# An antibody Fv against a Bacillota glutaredoxin domain-containing protein

The target, a glutaredoxin domain-containing protein from Bacillota: MLEVYIKEGCPYCEKQLEVFKRKNLEYKLYNVSVDPEALKRAREEYKADKVPVVVEDGAVKNIGFGGGG

The starting Fv: VH: EVKLDETGGGLVQPGRPMKLSCVASGFDFDEAYFNWVRQSPEKGLEWVAQINPEEELHETYYSDSVKGRFTISRDDSKSSVYLQMNNLRVEDMGIYYCTGFQGEKEYWGQGTSVTVSS VL: DVVMTQTPLSLPVSLGDQASISCRSSQSVGSFDDSNGLRWYLQKPGQSPKVLIYKVSNRASGVPDRFSGSGSGTDFTLKISRVEAEDLGVYFCSQHHNFRETFGGGTKLEIK

Predicted complex (target, then binder):
């Protein structure tokens, strides 16, 4: 299962979601701006210092988009 | 050992085209982000263009100073990055570096010199 | 674009001195928290730039611990605790914001 962690107002996150849409990929979306448990998972479990965070089957696939986030 | 090897620079007249190449080795080319960065005495270091990996659909980004004139591209099967420069101007001259990102690791080539003069 | 302003433009030192170089951004460059984004480079004469510091304060592989980075928000500092001859050259900062990279104008570290 593909998961993506985003924050509000993040242009890197918007591009990641556009790529998922163009690839017709299904995913669960977690918004760390309003979901404290998602924020905790992104920071502590996935060790992310930026968004978007893409996770597949519990493993981090990527942190950031376009070399940024 | 990571290596980025730029070629294709030289002397070109204003208004003419030139194509730069960069061959990369020593890291996972397919997952890397690539940029061109140029350097001149007058402007210092100036980012030119970026191309993203195939997972990000090879999306490209350009500085405003080159948009519409330059095209960055990549051929993953040849581990190569290119910069097609059209309608070159005197302000485009400088040393052009190919750079690569994978994770937080960043690598720079040795640069290739571009001189724009009539 | 985010404008990166470095000071000083030239920093004359004696070997063994402490050196401090400032980089200031026109807007905040932290993304998730202030742990993101800012890099420092050294360009020695005749060479391409090389990364010294990433994510504000992390030393790149092989970089001596006399180099340290700090800062947050818009104000960032690179310090060299004891300058050696191999540290001479031009220092640049950079950041990535909204798919674009911008660099500081450089600080030349040289013998006075």
């Amino acid at each position: 299962m593909l998961e993506v962690y985003i924050k509000e107002g993040c242009p890197y996150c918007e591009k990641q979601l556009e790529v998922f849409k163009r690839k017709n990929l299904e995913y669960k979306l977690y918004n760390v701006s309003v979901d404290p448990e998602a924020l905790k998972r992104a920071r502590e479990e996935y060790k992310a210092d930026k968004v978007p965070v893409v996770v597949e089957d519990g493993a981090v696939k990527n942190i950031g988009f376009g070399g940024g986030g | 050992e990571v290596k980025l090897d730029e070629t294709g620079g030289g002397l070109v007249q204003p208004g003419r085209p030139m194509k730069l190449s960069c061959v990369a080795s020593g890291f996972d080319f397919d997952e890397a982000y690539f940029n061109w960065v140029r350097q001149s005495p007058e402007k210092g270091l100036e980012w030119v263009a970026q191309i993203n990996p195939e997972e990000e659909l090879h999306e490209t980004y350009y500085s405003d100073s080159v948009k519409g004139r330059f095209t960055i591209s990549r051929d993953d099967s040849k581990s190569s990055v290119y910069l097609q420069m059209n309608n070159l101007r005197v302000e485009d001259m400088g040393i052009y570096y190919c750079t690569g990102f994978q994770g937080e690791k960043e690598y720079w080539g040795q640069g290739t010199s571009v001189t724009v003069s009539s | 674009d985010v404008v990166m302003t470095q000071t000083p433009l030239s920093l004359p030192v004696s070997l063994g001195d402490q050196a401090s170089i400032s980089c200031r951004s026109s807007q905040s460059v932290g993304s998730f928290d202030d742990s993101n984004g800012l890099r420092w480079y050294l360009q020695k004469p005749g060479q391409s730039p090389k990364v010294l510091i990433y994510k504000v304060s992390n030393r790149a592989s092989g970089v001596p611990d006399r180099f340290s980075g700090s800062g947050s928000g818009t104000d960032f500092t690179l310090k060299i605790s004891r300058v050696e001859a191999e540290d001479l050259g031009v220092y640049f900062c950079s950041q990535h914001h909204n798919f674009r990279e911008t660099f500081g104008g450089g600080t030349k570290l040289e013998i006075k």

The site has three parts. A helical face runs from Pro11 and Tyr12 through Lys15 and Val19 to Arg22 and Lys23, and meets CDR-L3 and CDR-H2. The loop from Ala48 to Val51, with Arg43 nearby, receives CDR-L1, while its Asp49 and Lys50 pair with VL Lys55 and VH Glu104, respectively. The tail, Phe65 followed by Gly66 to Gly69, touches both antibody chains.

Binder residues always carry VH or VL, and unlabelled residues are the target's. Numbering is sequential along each chain, with no antibody scheme applied. All structures and effects on binding here are computed predictions, and none comes from a laboratory measurement. Each mutant is made from the template, the best design so far, which at first is the starting Fv.

## The helical face, the tail and Arg43

The first mutant combines VH Y33S/L57D with VL S31T. In the template, VH Tyr33 lies on Gly66 and Gly67, VH Leu57 rests against Val19, Arg22 and Lys23, and VL Ser31 hydrogen-bonds to the Gly69 backbone. The set is predicted to be harmless but no help, so the template stays. VH Asp57 keeps the same neighbours and forms a salt bridge with Arg22, VH Ser33 reaches only Gly66, and VL Thr31 touches Gly69 without the hydrogen bond. Lys23 switches from VH Glu55 to VH Glu54, and VH Glu59 loses Lys15. The gains and losses may simply cancel.

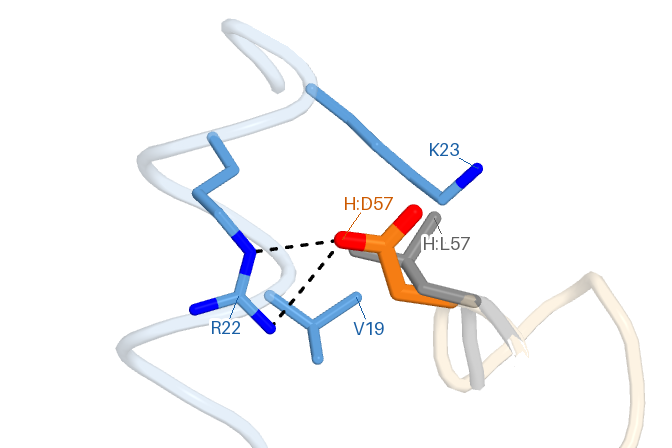
VH L57D beside Val19, Arg22 and Lys23, with the old side chain in gray, the new one in orange and target residues in blue. In every panel, a dashed line is a polar contact in that particular model; only those that persist from model to model count as bonds in the text.

VH Y33N comes next, with VL N98W/F99W. Besides the tyrosine on the tail, this changes VL Asn98, which touches Pro11, and VL Phe99, which covers Pro11, Tyr12, Lys15 and Phe65; both hydrogen-bond to Tyr12 through their backbones. The mutant ranks lower. VH Asn33 bonds to the Gly66 backbone but gives up Gly67. VL Trp98 spreads over Cys10, Pro11, Tyr12 and Gly69 yet loses its hydrogen bond, and VL Trp99 loses Phe65. Adjacent indoles may be too bulky here, though the VH replacement could share the blame.

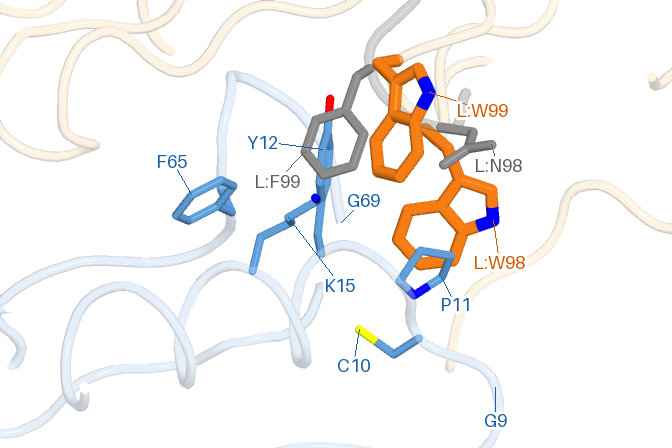
VL N98W/F99W with Cys10, Pro11, Tyr12, Lys15, Phe65 and Gly69.

VL D33Y replaces an aspartate that forms a salt bridge with Arg43. Predicted affinity is essentially unchanged, and the replacement is not kept. The tyrosine only grazes Arg43 and Asp49, while VL Ser31 picks up Lys50. The salt bridge seems dispensable, as ion pairs competing with water often are.

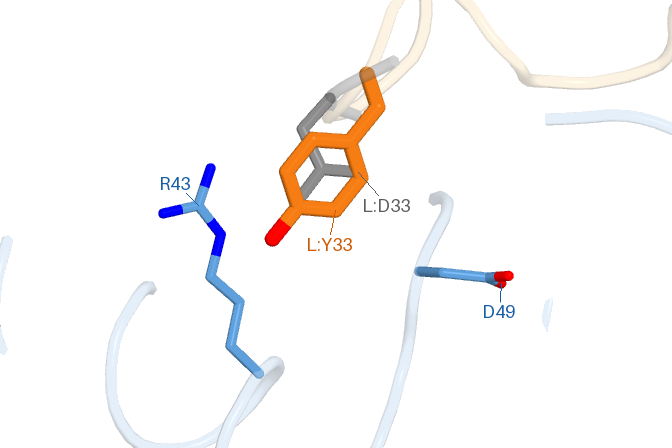
VL D33Y with Arg43 and Asp49.

In VH E56N/L57I/E104R, the leucine on the helix changes along with two glutamates. VH Glu56 lies against Phe65 and bonds to the Gly66 backbone, and VH Glu104 pairs with Lys50 while sitting close to the like-charged Asp49. The combination is predicted to impair binding. VH Arg104 trades Lys50 for a salt bridge with Asp49, VH Asn56 keeps Phe65 but loses the hydrogen bond, and VH Ile57 no longer reaches Lys23. The looser hold on the tail is one plausible cost.

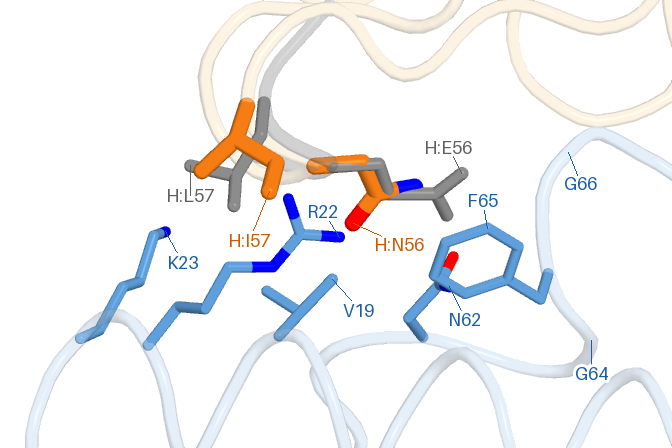
VH E56N/L57I with Val19, Arg22, Lys23, Phe65 and Gly66.

VH L57A with VL H96R/F99T alters both ends of the helical face: VH Leu57 at Val19, Arg22 and Lys23, VL Phe99 around Pro11 and Tyr12, and VL His96, which just brushes Tyr12. Predicted affinity decreases sharply. The Fv cannot be placed reliably, so there are no new contacts to read. Shrinking two hydrophobic side chains may remove too much buried surface, and the arginine may be hard to accommodate.

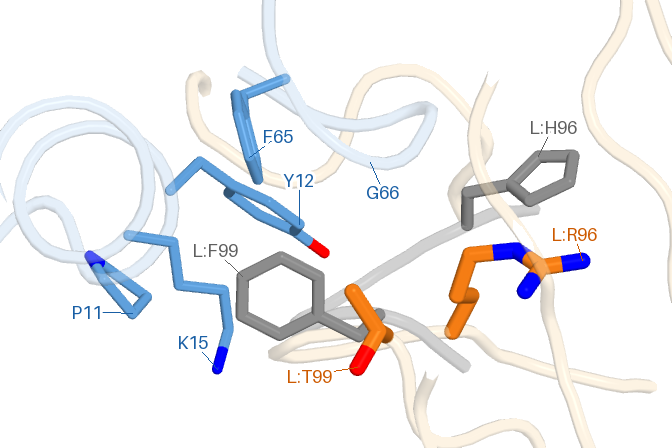
VL H96R/F99T with Pro11, Tyr12, Lys15, Phe65 and Gly66.

VH Q50Y/L57I with VL N36H again changes that leucine, together with VH Gln50, which bonds to the Gly66 backbone, and VL Asn36, in marginal contact with Lys50 and Gly69. This mutant ranks far lower, and its binding mode is uncertain. A tyrosine probably cannot reproduce the glutamine's bond in the same space, but its effect is not isolated.

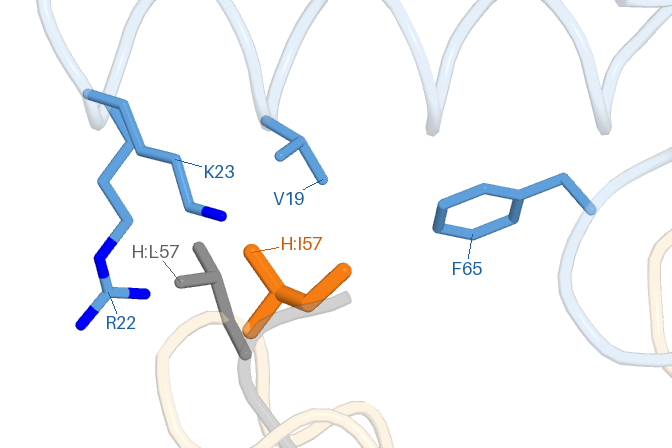
VH L57I with Val19, Arg22, Lys23 and Phe65.

## The light-chain loops at Lys7, Tyr12 and Asp49

VL G30S adds a side chain where the glycine has no lasting contact with the target. It is predicted to improve binding, and the mutant becomes the template. The serine only skims Lys7, and VL Phe32 gains Ala42. Meanwhile the salt bridges from VH Glu59 to Lys15 and VL Asp33 to Arg43 disappear, as does the bond from VL Ser31 to Gly69. These contacts do not explain the gain; perhaps serine restricts CDR-L1 to a more suitable shape.

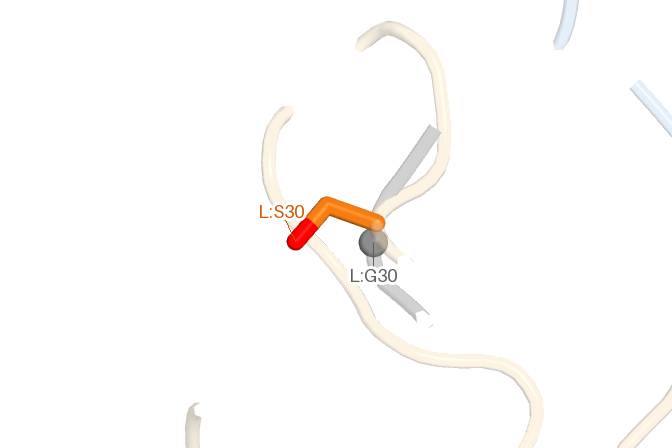
VL G30S, with no target residue near enough to be drawn.

VH E56D with VL S31G/N98E shortens the glutamate at Phe65 and Gly66, removes a serine lightly touching Lys7, Asp49, Lys50 and Gly69, and puts a charge where VL Asn98 makes its backbone bond to Tyr12. The set is predicted to be very harmful, and no dependable complex emerges. Aspartate may fall short of Gly66, and glycine may loosen CDR-L1, but both ideas are conjecture.

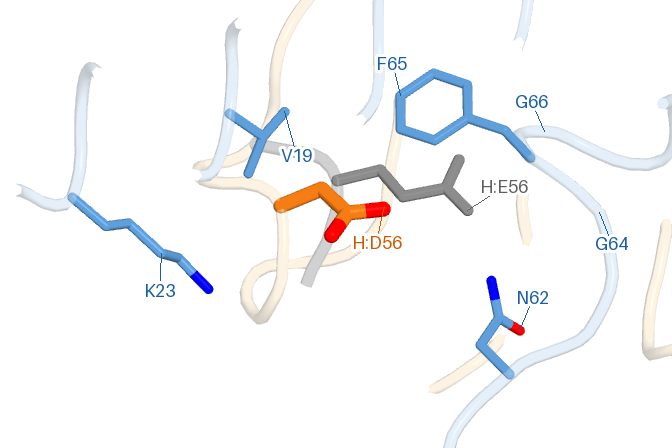
VH E56D with Val19, Lys23, Phe65 and Gly66.

VL F99L, on its own, replaces the ring that now lies against Pro11, Tyr12 and Lys15. Predicted affinity decreases. Leucine retains Tyr12, Lys15 and the backbone bond to Tyr12, but lets go of Pro11. In this template, the smaller side chain seems to leave part of the patch uncovered.

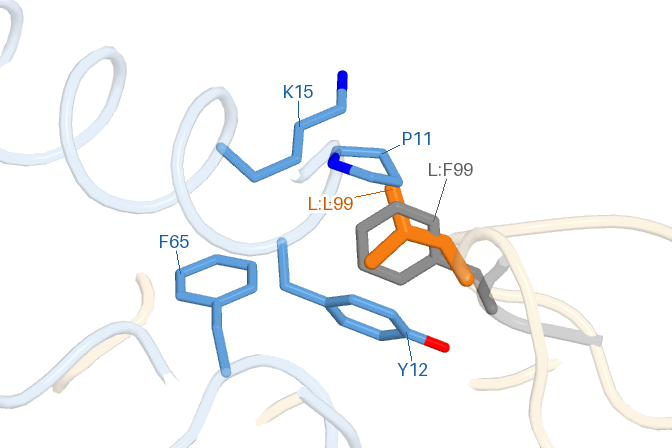
VL F99L with Pro11, Tyr12, Lys15 and Phe65.

VL K55P replaces the CDR-L2 lysine that pairs with Asp49. The mutant ranks lower. Proline makes no persistent contact, VL Asp33 comes away from Asp49, and VL Phe32 loses Val32. The salt bridge probably matters, although proline could also be distorting the backbone.

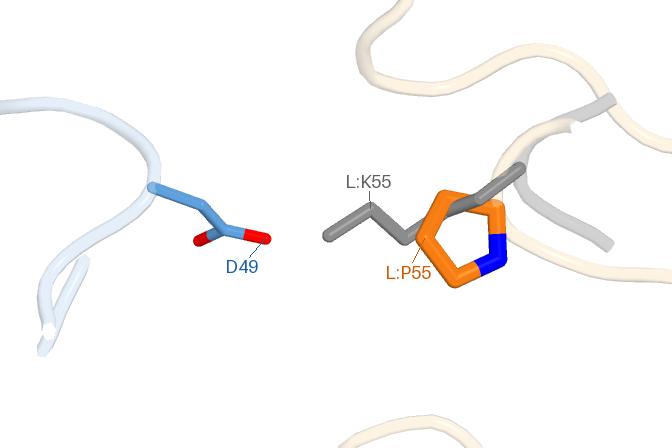
VL K55P with Asp49.

VH Y33W/F101Q with VL F32L changes three aromatics. VH Tyr33 covers Gly66 and Gly67, and VH Phe101 touches Gly67. VL Phe32 sits among Val32, Leu39, Ala42, Arg43 and Ala48 to Val51, with a backbone bond to Arg43. Predicted affinity increases, and all three replacements enter the template. VL Leu32 gives up Val32, Leu39 and Ala42 but keeps the rest and adds a backbone-to-backbone hydrogen bond with Asp49. VH Trp33 covers the same glycines, while VH Gln101 has no stable partner. Leucine may let the two backbones approach, and an indole may suit the flat glycine stretch, but the credit cannot be divided.

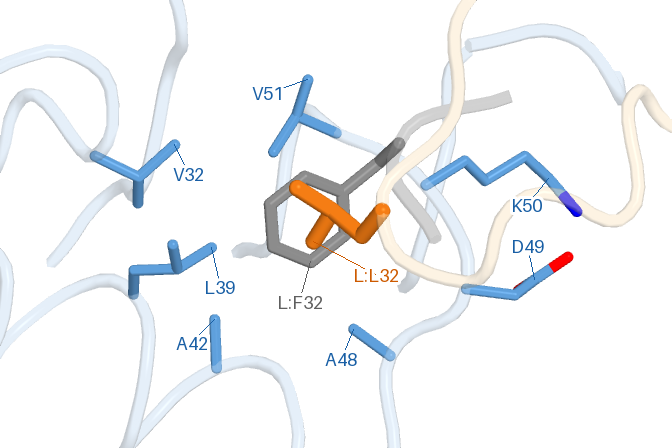
VL F32L with Val32, Leu39, Ala42 and the loop from Ala48 to Val51.

## Around Tyr12 and the glycine tail

VH Q50T with VL S31N/H96Y changes the glutamine bonded to Gly66, a serine at the edge of Lys7 and Asp49, and a histidine that now both touches and hydrogen-bonds to Tyr12. The mutant ranks far lower, with no trustworthy placement on the target. Threonine may be too short for Gly66, or tyrosine too large beside Tyr12. Either would fit the earlier mutants at VH 50 and VL 96.

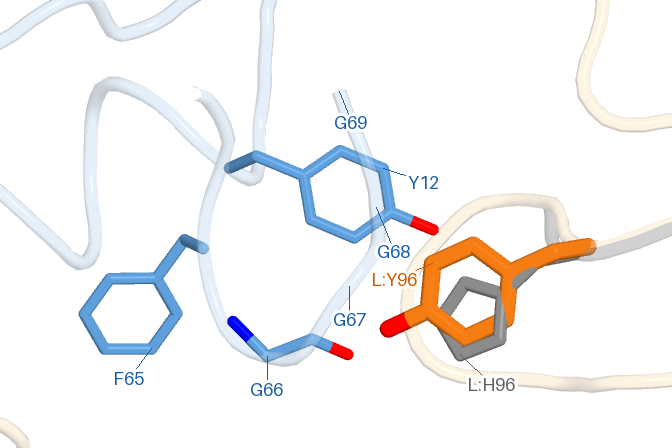
VL H96Y, laid onto the earlier design's pose, with Tyr12 and Phe65 to Gly69.

VL F99L returns in the current template, where the phenylalanine still contacts Pro11, Tyr12 and Lys15. It is predicted to be harmless, with no gain, and the template is unchanged. This time leucine keeps Pro11 along with the other contacts, and VL His97 adds a backbone bond to Tyr12. The cost of this replacement apparently depends on how the surrounding loops sit.

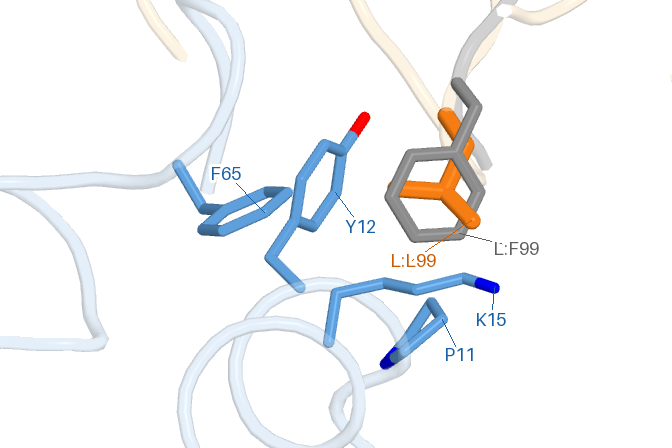
VL F99L beside Pro11, Tyr12, Lys15 and Phe65.

VH E55L with VL S31D/F99H alters that same phenylalanine, the serine near Lys7 and Asp49, and a glutamate whose backbone bonds to Lys23. It is predicted to impair binding severely, and the modelled complex is too uncertain to interpret. Histidine may be too polar for the Pro11 patch, aspartate may repel Asp49, and leucine removes an acid from a basic neighbourhood.

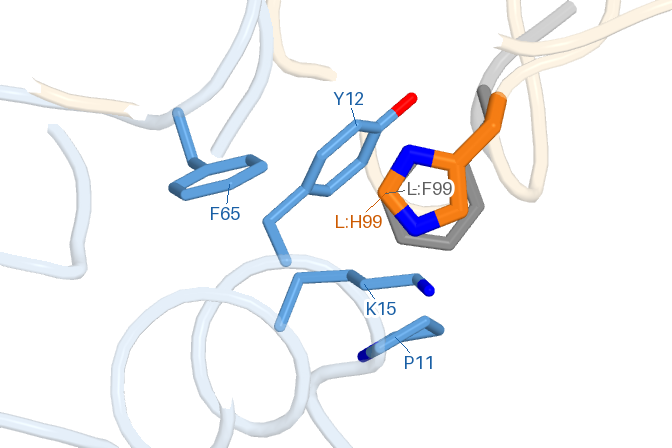
VL F99H with Pro11, Tyr12, Lys15 and Phe65.

VL V29F enlarges a CDR-L1 residue that has no regular contact with the target. The mutant ranks about level and is not carried forward. The ring only just reaches Gly69, presumably burying too little to matter.

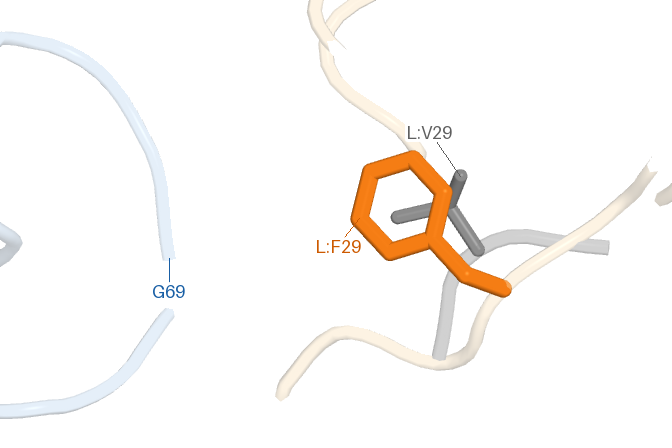
VL V29F with Gly69.

VH E55Q/E56S with VL D33G replaces three acids. VH Glu55 has its backbone bond to Lys23, VH Glu56 holds Phe65 and Gly66, and VL Asp33 lies against the like-charged Asp49. Predicted affinity decreases greatly. VH Ser56 keeps Phe65 but loses the Gly66 bond, VH Gln55 makes only glancing contact with Val19, Lys23 and Asn62, and VL Gly33 hardly meets Arg43. VL Ser35 now contacts Asp49. The lost CDR-H2 hydrogen bonds are a likely cause, possibly compounded by a more flexible CDR-L1.

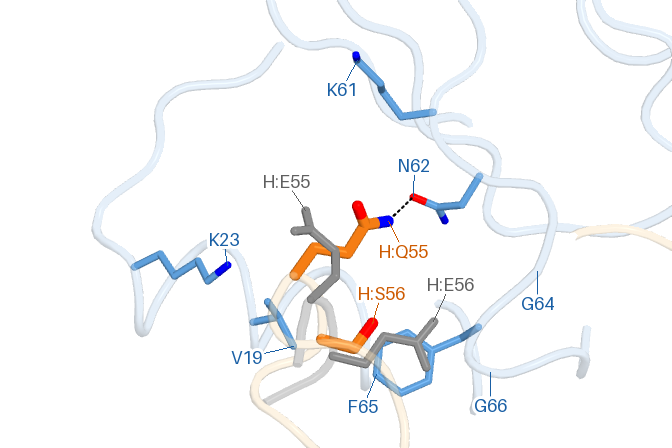
VH E55Q/E56S with Val19, Lys23, Asn62, Phe65 and Gly66.

## CDR-H3 and the edges of the site

VH Q102H/E106Q with VL F99L joins two CDR-H3 positions that lack consistent target contacts to the phenylalanine on Pro11, Tyr12 and Lys15. The combination is predicted to be helpful and becomes the template. Neither new VH residue engages the target, but VH Gln101 now lies against Gly67 and bonds to its backbone. VL Leu99 keeps the ring's contacts, and VL His97 again bonds to Tyr12. Since VL F99L alone is neutral in the same background, the VH pair probably contributes, perhaps by reshaping CDR-H3.

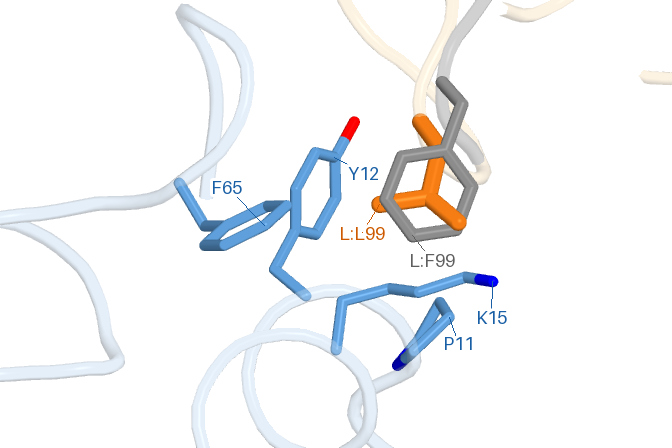
VL F99L shown with Pro11, Tyr12, Lys15 and Phe65.

VL S35F replaces a serine in faint contact with Asp49. Predicted affinity stays about the same, and so the template stands. The ring settles against Asp49 and Lys50, VL Asp33 moves from Asp49 to a salt bridge with Arg43, and VL His96 loses Gly68. Laying a hydrophobic ring over charged residues seems to bring little net benefit.

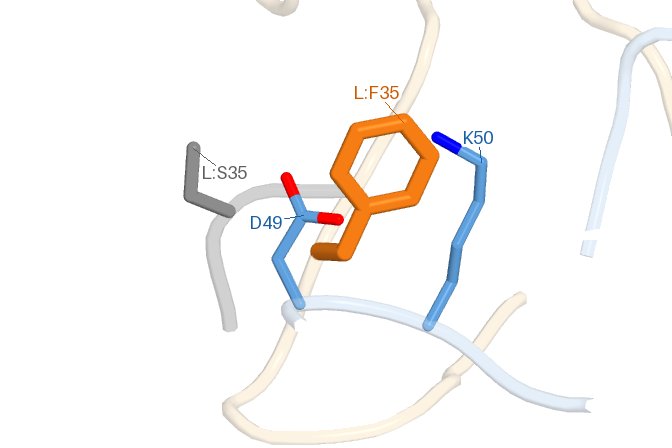
VL S35F with Asp49 and Lys50.

## The whole interface

The best design carries VH Y33W/F101Q/Q102H/E106Q and VL G30S/F32L/F99L. It ranks far higher than the starting Fv, and its interface is predicted with confidence.

Its sequence: VH: EVKLDETGGGLVQPGRPMKLSCVASGFDFDEAWFNWVRQSPEKGLEWVAQINPEEELHETYYSDSVKGRFTISRDDSKSSVYLQMNNLRVEDMGIYYCTGQHGEKQYWGQGTSVTVSS VL: DVVMTQTPLSLPVSLGDQASISCRSSQSVSSLDDSNGLRWYLQKPGQSPKVLIYKVSNRASGVPDRFSGSGSGTDFTLKISRVEAEDLGVYFCSQHHNLRETFGGGTKLEIK

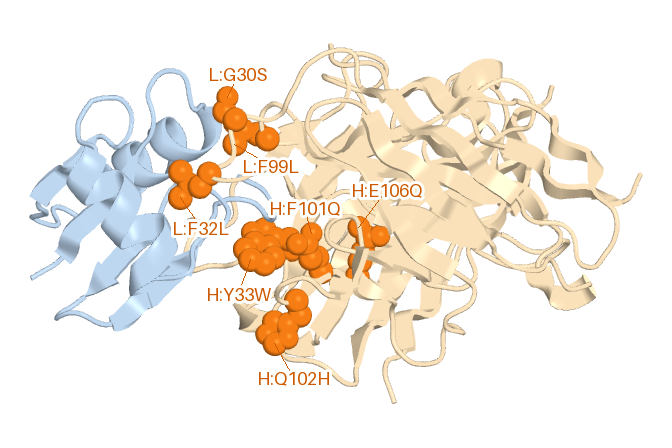
The final complex, with the target in pale blue, the Fv in pale orange and side chains that differ from the start as orange spheres.

At the tail, where glycines offer only backbone, the predictions favor hydrogen bonds and a flat cover: VH Gln50 and VH Glu56 at Gly66, VH Gln101 at Gly67, and VH Trp33 across both. Every mutant altering VH Gln50, VH Glu56 or the nearby VL His96 ranks lower, so these are best retained, although none was changed alone.

On the helical face, they favor leucine or phenylalanine at VL 99, provided it reaches Pro11 as well as Tyr12 and Lys15, with the CDR-L3 backbone bonded to Tyr12. Farther along, VH Leu57 covers Val19 and Arg22, while VH Glu55 and VH Glu59 pair with Lys23 and Lys15.

At the Asp49 loop, they favor complementary charges from VL Lys55 and VH Glu104, and a hydrophobic VL 32, where leucine comes with a backbone bond to Asp49. Residues with little direct contact also count, notably serine in place of glycine at VL 30.

The things to avoid, mostly judged from combined replacements, are polar residues at VL 99, paired tryptophans in CDR-L3, shorter side chains at VH 56, new glycines in CDR-L1 and proline at VL 55. Extra aromatics at VL 29, VL 33 or VL 35 are tolerated but bring no predicted gain in affinity.